Biochemist: One phenylalanine on the target, methylated-DNA--[protein]-cysteine S-methyltransferase, is ringed by side chains from both halves of this antibody Fv.

The target sequence is: MAEQHPQFFSYVYRLVSQVPKGKVVTYGQVAALLGAPRAARAVGTALRYLPPPLSRSVPWQRVINSSGGISIRGDVFRVDEQRLVLENEGIEFSRSGKVDLKKYQWTGPKQKIKTPRWAEW

The starting Fv is: VH: QVQLVESGGGVVQPGRSLRLSCAASGFSMKFFRLHWVRQAPGKGLEWVAVISDSGSSTYSVDSVKGRFTISRDNSKNTLFLQMNSLRAEDTAVYYCAKPLGFGFRSDDIGVWGQGTTVTVSS VL: QSVLTQPPSVSAAPGQKVTISCSGSSSDLANRDVSWYQQLPGTAPKLLIYDNSWRPSGIPDRFSGSKSGTSTTLGITGLQTGDEADYYCGTFDLSKNQFVFGGGTKLTVL

A model of the two together, with the target as the first chain:
């Protein structure tokens, strides 16, 4: 039920803001780091509803799927937009549109983010 | 700050051509899809065309297909609309526009220019 | 034709509340987020609401948006004479990769 908690989105934004330029995280990794390992879809929802004033400080583009790809259904423009921004940050994509997670995946924050107890997992 | 400024409107006869330009400032255009929207006198808003960030994909409303071409030059931070075979019904104020922000989905047309007027009449 | 339906006009007195509806006929539109635009006389449109219910910076909280099923609503409370304008809903139609506006609603403040 973490994905329905009113604070969950703000914690997603706080964590994602710590991802360095030139690194990526996966949706599942964000969810797990917040103590809600089954909430990967809710991470995507939080990024979808990112208020525009926060879009300059929350690097949503650094969140990708577990295969190293950009997970977009039906929005051909967003795939290109996200890839271009990541390439400008120094991240290389393979011909199949994948990022080498061994090279680019962020290891996580130095200090664990303190979160509320999310309701039942 | 963030600005979009259209130019190139004017009065032309049917069958002629015009090229509209939209100069962007305060942001890098290369990260955004961009739109043209028009409004005929006394009418509602009509979306005209969209171009992807790289310019590789474009879509337009059926009534302008084959006549209008949307394009961009990211090095000059400029969007274009080439309008050929103009008709009286193309008479409108033409706006360029972009999504409000760089987000996970950019389903809005949140930032607008002030428009440039195209009048097609004999 | 527009795939998004709005009433052609609404009216109310200063200080009152109005709502403006926007509905689409397809499942693609039912699953897409809606944005709302204000156009004051003689000016370019301005974004009021995006992603169904979010306000851009500078938009007062008396403007609100909500979505229920296939229907989306713009609400305006504390109506002012300066709110007299045309209001449009809009959404991106993924089936055609095209943006679509509703037909617009003229708000008159009496």
């Amino acid at each position: 039920m973490a994905e329905q908690h009113p604070q969950f989105f703000s914690y997603v934004y706080r964590l994602v803001s710590q991802v360095p330029k030139g690194k990526v995280v996966t949706y599942g990794q964000v969810a797990a780091l917040l103590g809600a390992p089954r909430a990967a879809r809710a991470v995507g929802t939080a990024l979808r509803y990112l208020p525009p004033p926060l879009s300059r400080s929350v690097p949503w583009q650094r969140v990708i799927n577990s295969s190293g790809g950009i997970s977009i259904r039906g929005d051909v423009f967003r795939v290109d937009e996200q890839r271009l921004v990541l390439e400008n940050e120094g991240i290389e994509f393979s011909r199949s549109g994948k990022v080498d997670l061994k090279k680019y995946q962020w290891t996580g924050p130095k200090q664990k983010i303190k979160t509320p107890r999310w309701a039942e997992w | 700050q963030v600005q979009l400024v259209e130019s190139g409107g004017g009065v032309v006869q049917p069958g002629r051509s015009l090229r509209l330009s939209c100069a962007a400032s305060g942001f890098s255009m290369k990260f955004f899809r961009l739109h043209w929207v028009r409004q005929a006198p006394g009418k509602g808003l009509e979306w005209v065309a969209v171009i992807s960030d790289s310019g590789s994909s474009t879509y337009s409303v059926d009534s302008v297909k084959g006549r209008f071409t949307i394009s961009r030059d990211n090095s000059k931070n400029t969007l274009f609309l080439q309008m050929n075979s103009l008709r009286a019904e193309d008479t409108a104020v033409y706006y360029c526009a972009k999504p409000l922000g760089f987000g996970f989905r950019s389903d809005d047309i949140g930032v607008w220019g002030q428009g440039t007027t195209v009048t097609v009449s004999s | 034709q527009s795939v998004l339906t709005q009433p052609p006009s609404v009216s109310a007195a200063p200080g009152q509340k109005v709502t403006i509806s926007c509905s689409g006929s397809s499942s693609d539109l039912a699953n897409r987020d809606v944005s709302w635009y204000q156009q004051l006389p003689g000016t370019a449109p301005k974004l009021l609401i995006y992603d169904n219910s979010w306000r851009p910076s500078g938009i007062p909280d008396r403007f609100s948006g909500s979505k229920s099923g296939t229907s989306t609503t713009l609400g305006i409370t504390g109506l002012q004479t300066g709110d007299e304008a045309d209001y449009y809903c809009g959404t991106f139609d993924l089936s055609k990769n095209q943006f679509v506006f509703g037909g617009g609603t003229k708000l008159t403040v009496l």

Structural biologist: That is F77. Target residues go unprefixed, while H: and L: mark the binder's heavy and light chains, each numbered sequentially. All structures and effects here are computed, and none is confirmed by experiment. Each mutant is compared with the template, the best design so far.

Biochemist: Take G to A at position H:103 in CDR-H3, where the glycine grazes W60 and R78. Is this mutant going to bind worse?

Structural biologist: Yes, far worse in the prediction, with no reliable binding arrangement. The loop may lack room for a methyl group, or need a backbone shape that favors glycine.

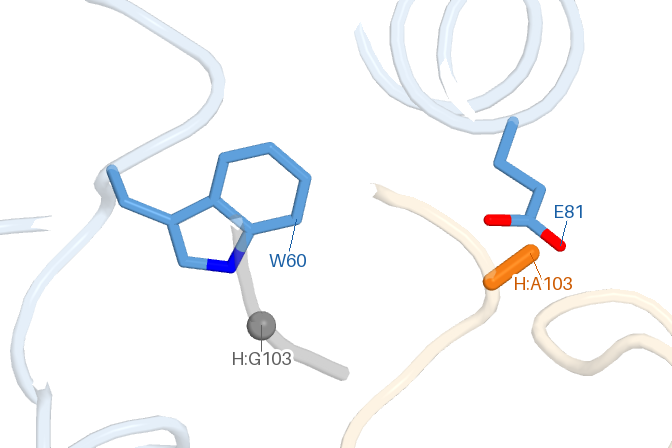
G to A at position H:103 near W60 and E81, with the old residue gray, the new one orange and the target's residues blue. Throughout, dashed lines are the polar contacts of just the one model drawn; the text counts only contacts that most of the models share.

Biochemist: H:K30 in CDR-H1 only brushes L84 and N88. I'm worried K to N there might wreck binding. Should I be?

Structural biologist: Yes, binding is predicted to worsen sharply, and the Fv's placement becomes uncertain. Such light contacts don't explain so large a loss.

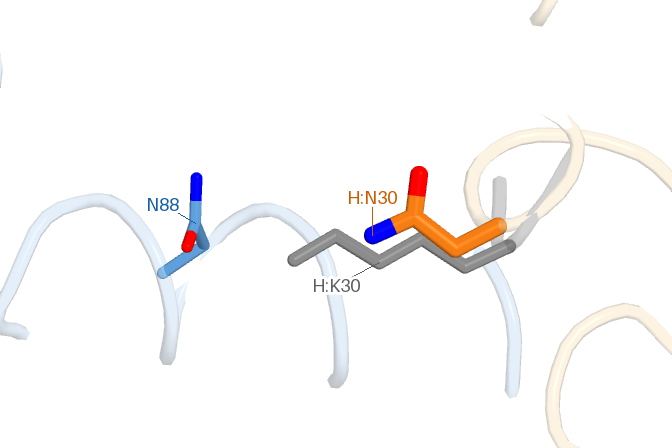
K to N at position H:30, beside N88.

Biochemist: Now F to G at position H:104, with D to L at position L:33 in CDR-L1. The phenylalanine lies against L47, R48 and W60 and has a backbone hydrogen bond with R78, while the aspartate just reaches R48. Is this a poorer binder than the template?

Structural biologist: Yes, it is predicted to be poorer, with no dependable pose. Losing the ring's packing is a plausible cause, but so is losing a negative charge near R48.

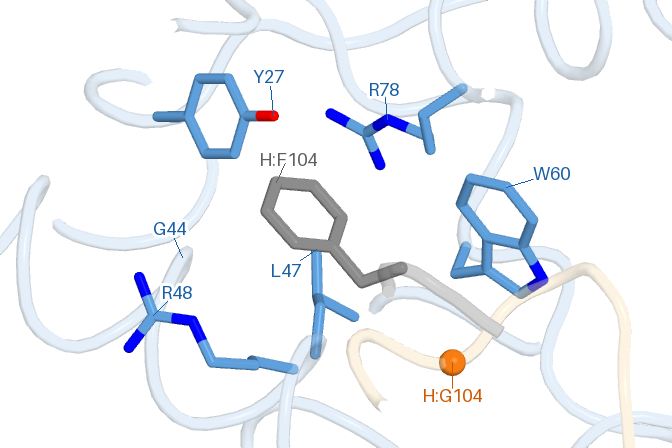
F to G at position H:104, among L47, R48, W60 and R78.

Biochemist: L:F92 in CDR-L3 rests against F77. What happens to binding with F to W there?

Structural biologist: Predicted binding stays about level, so the template keeps phenylalanine. Tryptophan also meets F77, suggesting that either ring serves. Elsewhere, backbone hydrogen bonds form from H:G103 to E81 and H:R105 to L50, while those from H:F102 to W60 and H:F104 to R78 disappear. L:R32 also replaces H:R105 as the positive charge close to R48.

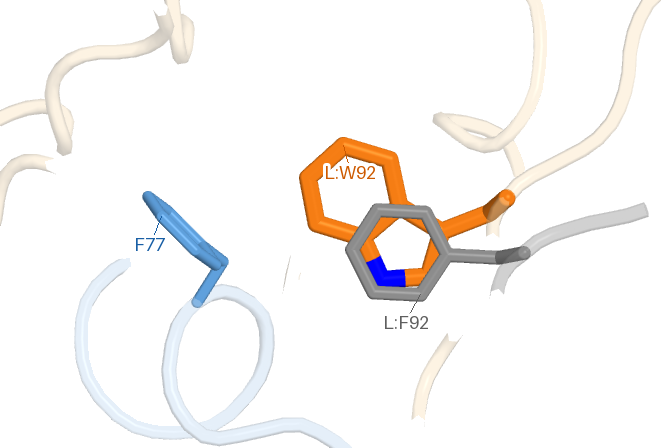
F to W at position L:92, beside F77.

Biochemist: H:D107 in CDR-H3 sits close to another acid, D75. True or false: D to H at this position strengthens binding.

Structural biologist: True, modelled binding improves, and this mutant becomes the template. Histidine hydrogen-bonds to D75, and H:K30 settles against L84, although H:F104 loses its backbone bond with R78. The gain probably comes from exchanging charge repulsion for a polar partner.

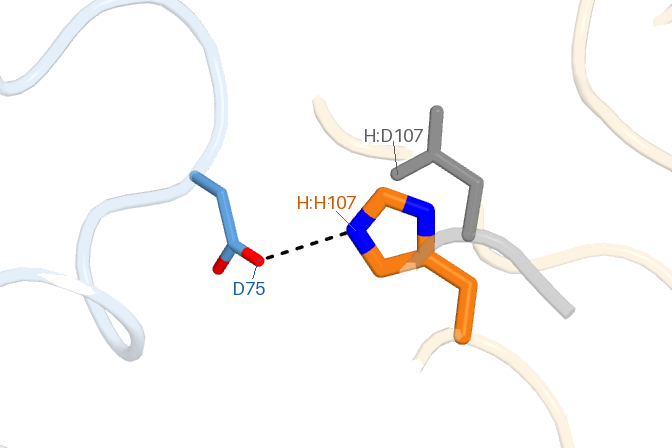
D to H at position H:107, beside D75.

Biochemist: In this template's CDR-H3, H:L100 has no consistent target contact and H:R105 leans on Y49. True or false: L to F at position H:100, with R to Y at position H:105, makes a weaker binder.

Structural biologist: True, it is predicted to be much weaker, and no convincing complex emerges. The rings may crowd the loop, or the arginine may be needed, but the paired mutations leave that open.

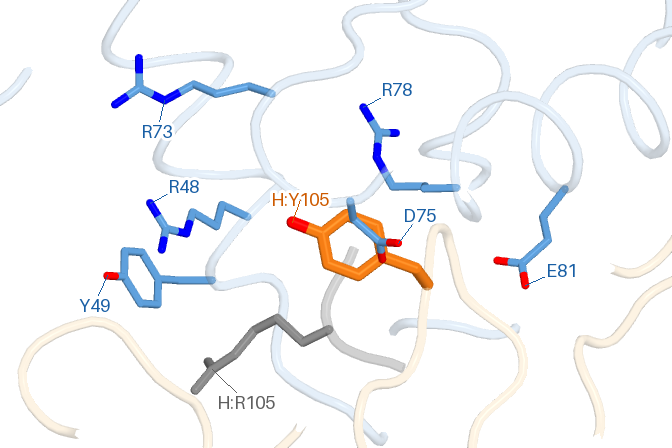
R to Y at position H:105, with target residues including R48, Y49 and D75.

Biochemist: Consider I to L at position H:51 in CDR-H2, with N to Y at position L:97 in CDR-L3. The isoleucine skims F77, and the asparagine presses against it. Is this mutant going to bind worse?

Structural biologist: Yes, computed binding is far worse, with an uncertain pose. Tyrosine may overfill the space around F77, though the leucine could also disturb its own loop.

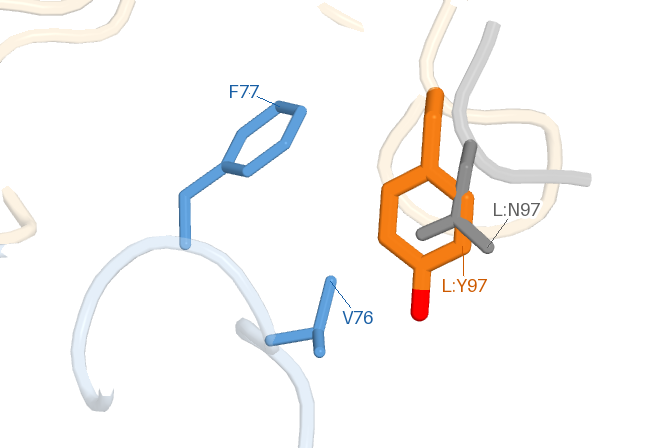
N to Y at position L:97, near V76 and F77.

Biochemist: Back to H:L100, without a steady partner, and H:R105, against Y49. Should I worry about L to Y at position H:100 together with R to I at position H:105?

Structural biologist: Yes, binding is expected to fall steeply, and the Fv has no clear placement. Both mutants at these positions add a ring at H:100 and remove the arginine, so either feature could be responsible.

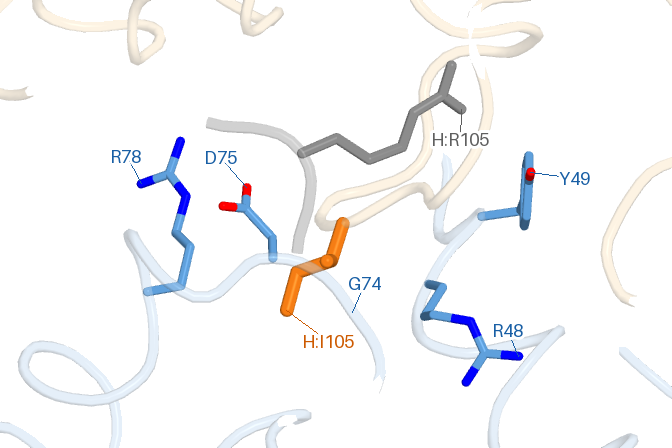
R to I at position H:105, with target residues including R48, Y49 and R78.

Biochemist: H:F31 in CDR-H1 covers L84, V85 and N88 on a target helix. Does F to E there give a poorer binder than the template?

Structural biologist: Yes, a far poorer one by prediction, with no trustworthy pose. Leucine and valine offer a greasy surface, which probably cannot compensate a charged glutamate for shedding its water.

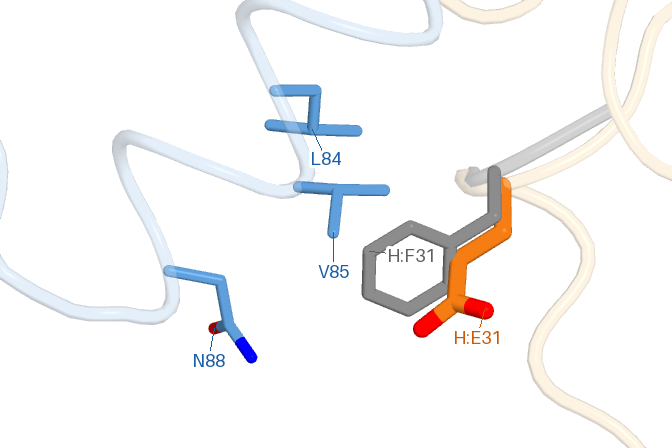
F to E at position H:31, near L84, V85 and N88.

Biochemist: H:Y59 in CDR-H2 flanks F77, and H:F104 nestles among L47, R48, W60 and R78. What happens with Y to Q at position H:59 plus F to D at position H:104?

Structural biologist: Predicted binding decreases greatly, and the complex is poorly defined. Two rings give way to polar groups, so lost hydrophobic packing is a likely cause, though I can't apportion it.

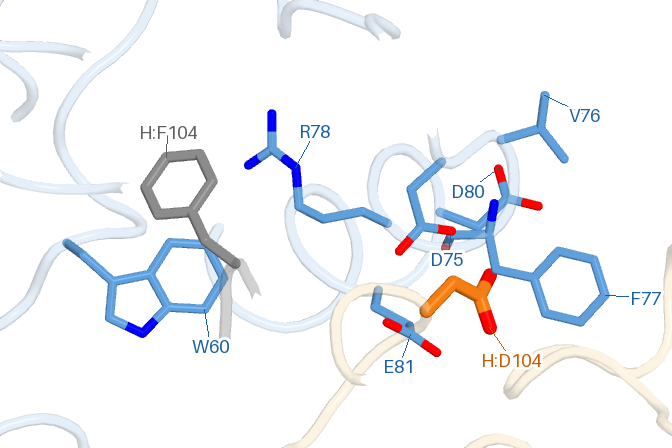
F to D at position H:104, with target residues including W60, F77 and R78.

Biochemist: H:G103 still makes only glancing contact with W60 and R78. True or false: G to I there strengthens binding.

Structural biologist: False; modelled binding gets much weaker, without a credible pose. Since both small alanine and bulky isoleucine fare badly, this position seems to need glycine's minimal size or backbone freedom.

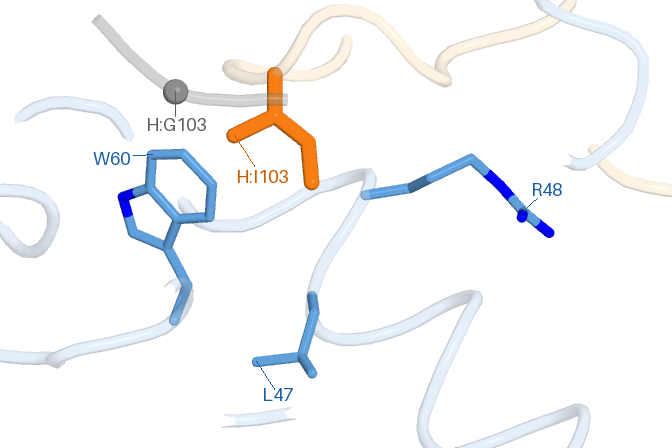
G to I at position H:103, near L47, R48 and W60.

Biochemist: H:H107 has its hydrogen bond to D75. True or false: H to P there makes a weaker binder.

Structural biologist: True, far weaker in the prediction, and the docking is unresolved. Proline cannot donate that hydrogen bond, and its ring may also distort this part of the loop.

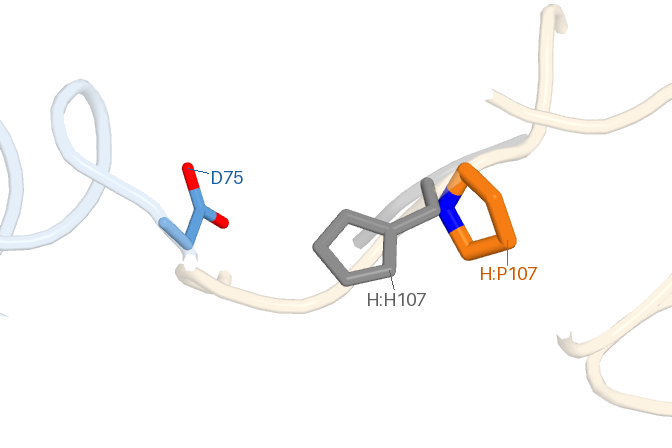
H to P at position H:107, beside D75.

Biochemist: L:W54 in CDR-L2 lies across P51, P52 and P53. Is the mutant with W to M there going to bind worse?

Structural biologist: Yes, it is expected to bind far worse, with no reliable arrangement. Proline rings stack well on aromatic faces, and flexible methionine, although hydrophobic, probably cannot supply that broad platform.

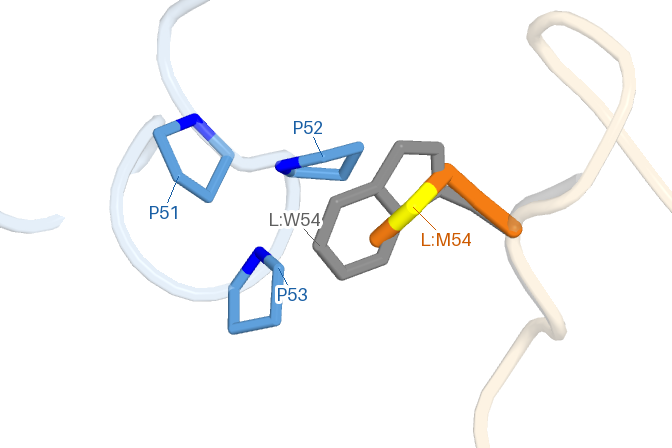
W to M at position L:54, alongside P51, P52 and P53.

Biochemist: L:N31 in CDR-L1 makes no lasting contact with the target. I'm worried N to D there might damage binding. Should I be?

Structural biologist: No, it is predicted to enhance it, and the mutation joins the template. L:D31 makes a backbone hydrogen bond with R48. A negative charge may also suit that arginine's neighborhood, although no salt bridge appears.

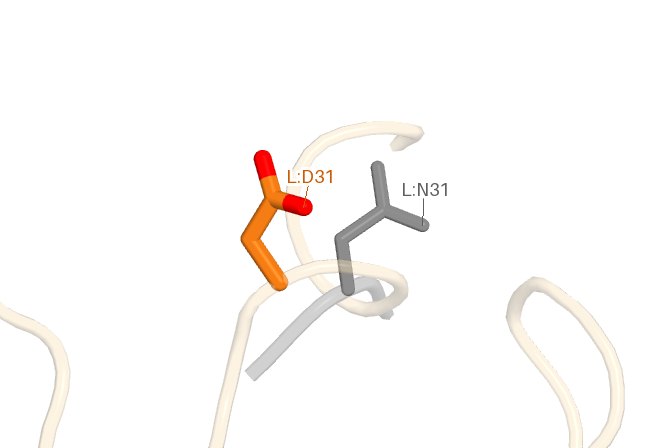
N to D at position L:31, with no target residue close enough to be drawn.

Biochemist: Take D to A at position H:53 in CDR-H2, with F to P at position H:104. The aspartate contacts D80 and E81, putting its charge near that of D80, and hydrogen-bonds to the E81 backbone. The phenylalanine still meets L47, R48, W60 and R78. Is this a poorer binder than the template?

Structural biologist: No, it is predicted to be far better, and both mutations carry forward. H:A53 makes a backbone hydrogen bond with D80, and neighboring H:S54 gains backbone and side-chain bonds to that residue. H:P104 fits against R48, L50 and W60, while H:F102 picks up Q61 and H:K30 leaves L84.

Alanine plausibly relieves repulsion at D80. Proline may brace the loop while keeping nonpolar contact that glycine or aspartate would lack. Neither mutation appears alone, so the credit belongs to the pair.

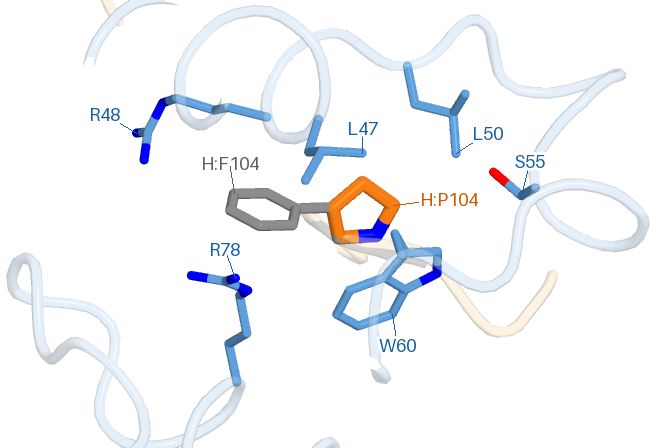
F to P at position H:104, with target residues including R48, L50 and W60.

Biochemist: Which design comes out best overall?

Structural biologist: That one, with predicted binding far better than the start and a confidently modelled interface. It carries H:A53, H:P104, H:H107 and L:D31, although the last is not among its steady contacts.

Its sequence is: VH: QVQLVESGGGVVQPGRSLRLSCAASGFSMKFFRLHWVRQAPGKGLEWVAVISASGSSTYSVDSVKGRFTISRDNSKNTLFLQMNSLRAEDTAVYYCAKPLGFGPRSHDIGVWGQGTTVTVSS VL: QSVLTQPPSVSAAPGQKVTISCSGSSSDLADRDVSWYQQLPGTAPKLLIYDNSWRPSGIPDRFSGSKSGTSTTLGITGLQTGDEADYYCGTFDLSKNQFVFGGGTKLTVL

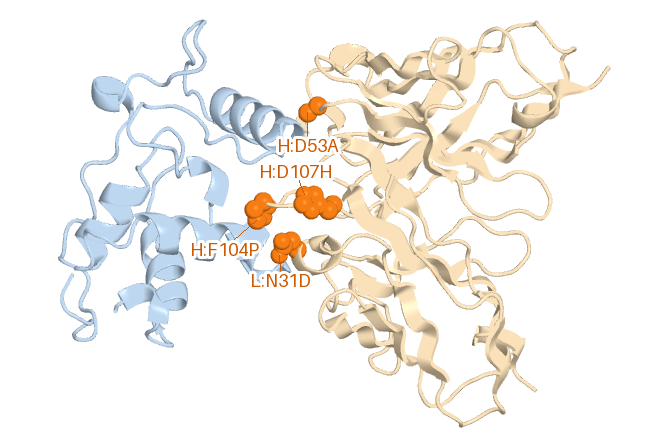
The whole final complex, with the target pale blue, the binder pale orange and the side chains that differ from the start as orange spheres.

Biochemist: So what does this target want from a binder?

Structural biologist: The predictions favor aromatic cover for its nonpolar patches, with H:F31 on L84 and V85, H:F102 on W60, and L:W54 over the prolines. F77 is enclosed by H:R33, H:V50, H:S52, H:Y59, L:N97 and L:F92, where tryptophan does about as well.

At the acidic stretch, they favor H:R33 forming salt bridges with D75 and E81, a hydrogen-bonding histidine at H:107, and small neutral residues beside D80. Alanine at H:53 does well paired with proline at H:104, and aspartate is preferred at L:31.

They argue against binder acids beside D75 or D80, glutamate at H:31, asparagine at H:30, proline at H:107 and losing the ring at L:54. Paired mutations also suggest caution about adding bulk at H:100 or L:97, or replacing H:R105. At H:103, they favor keeping glycine.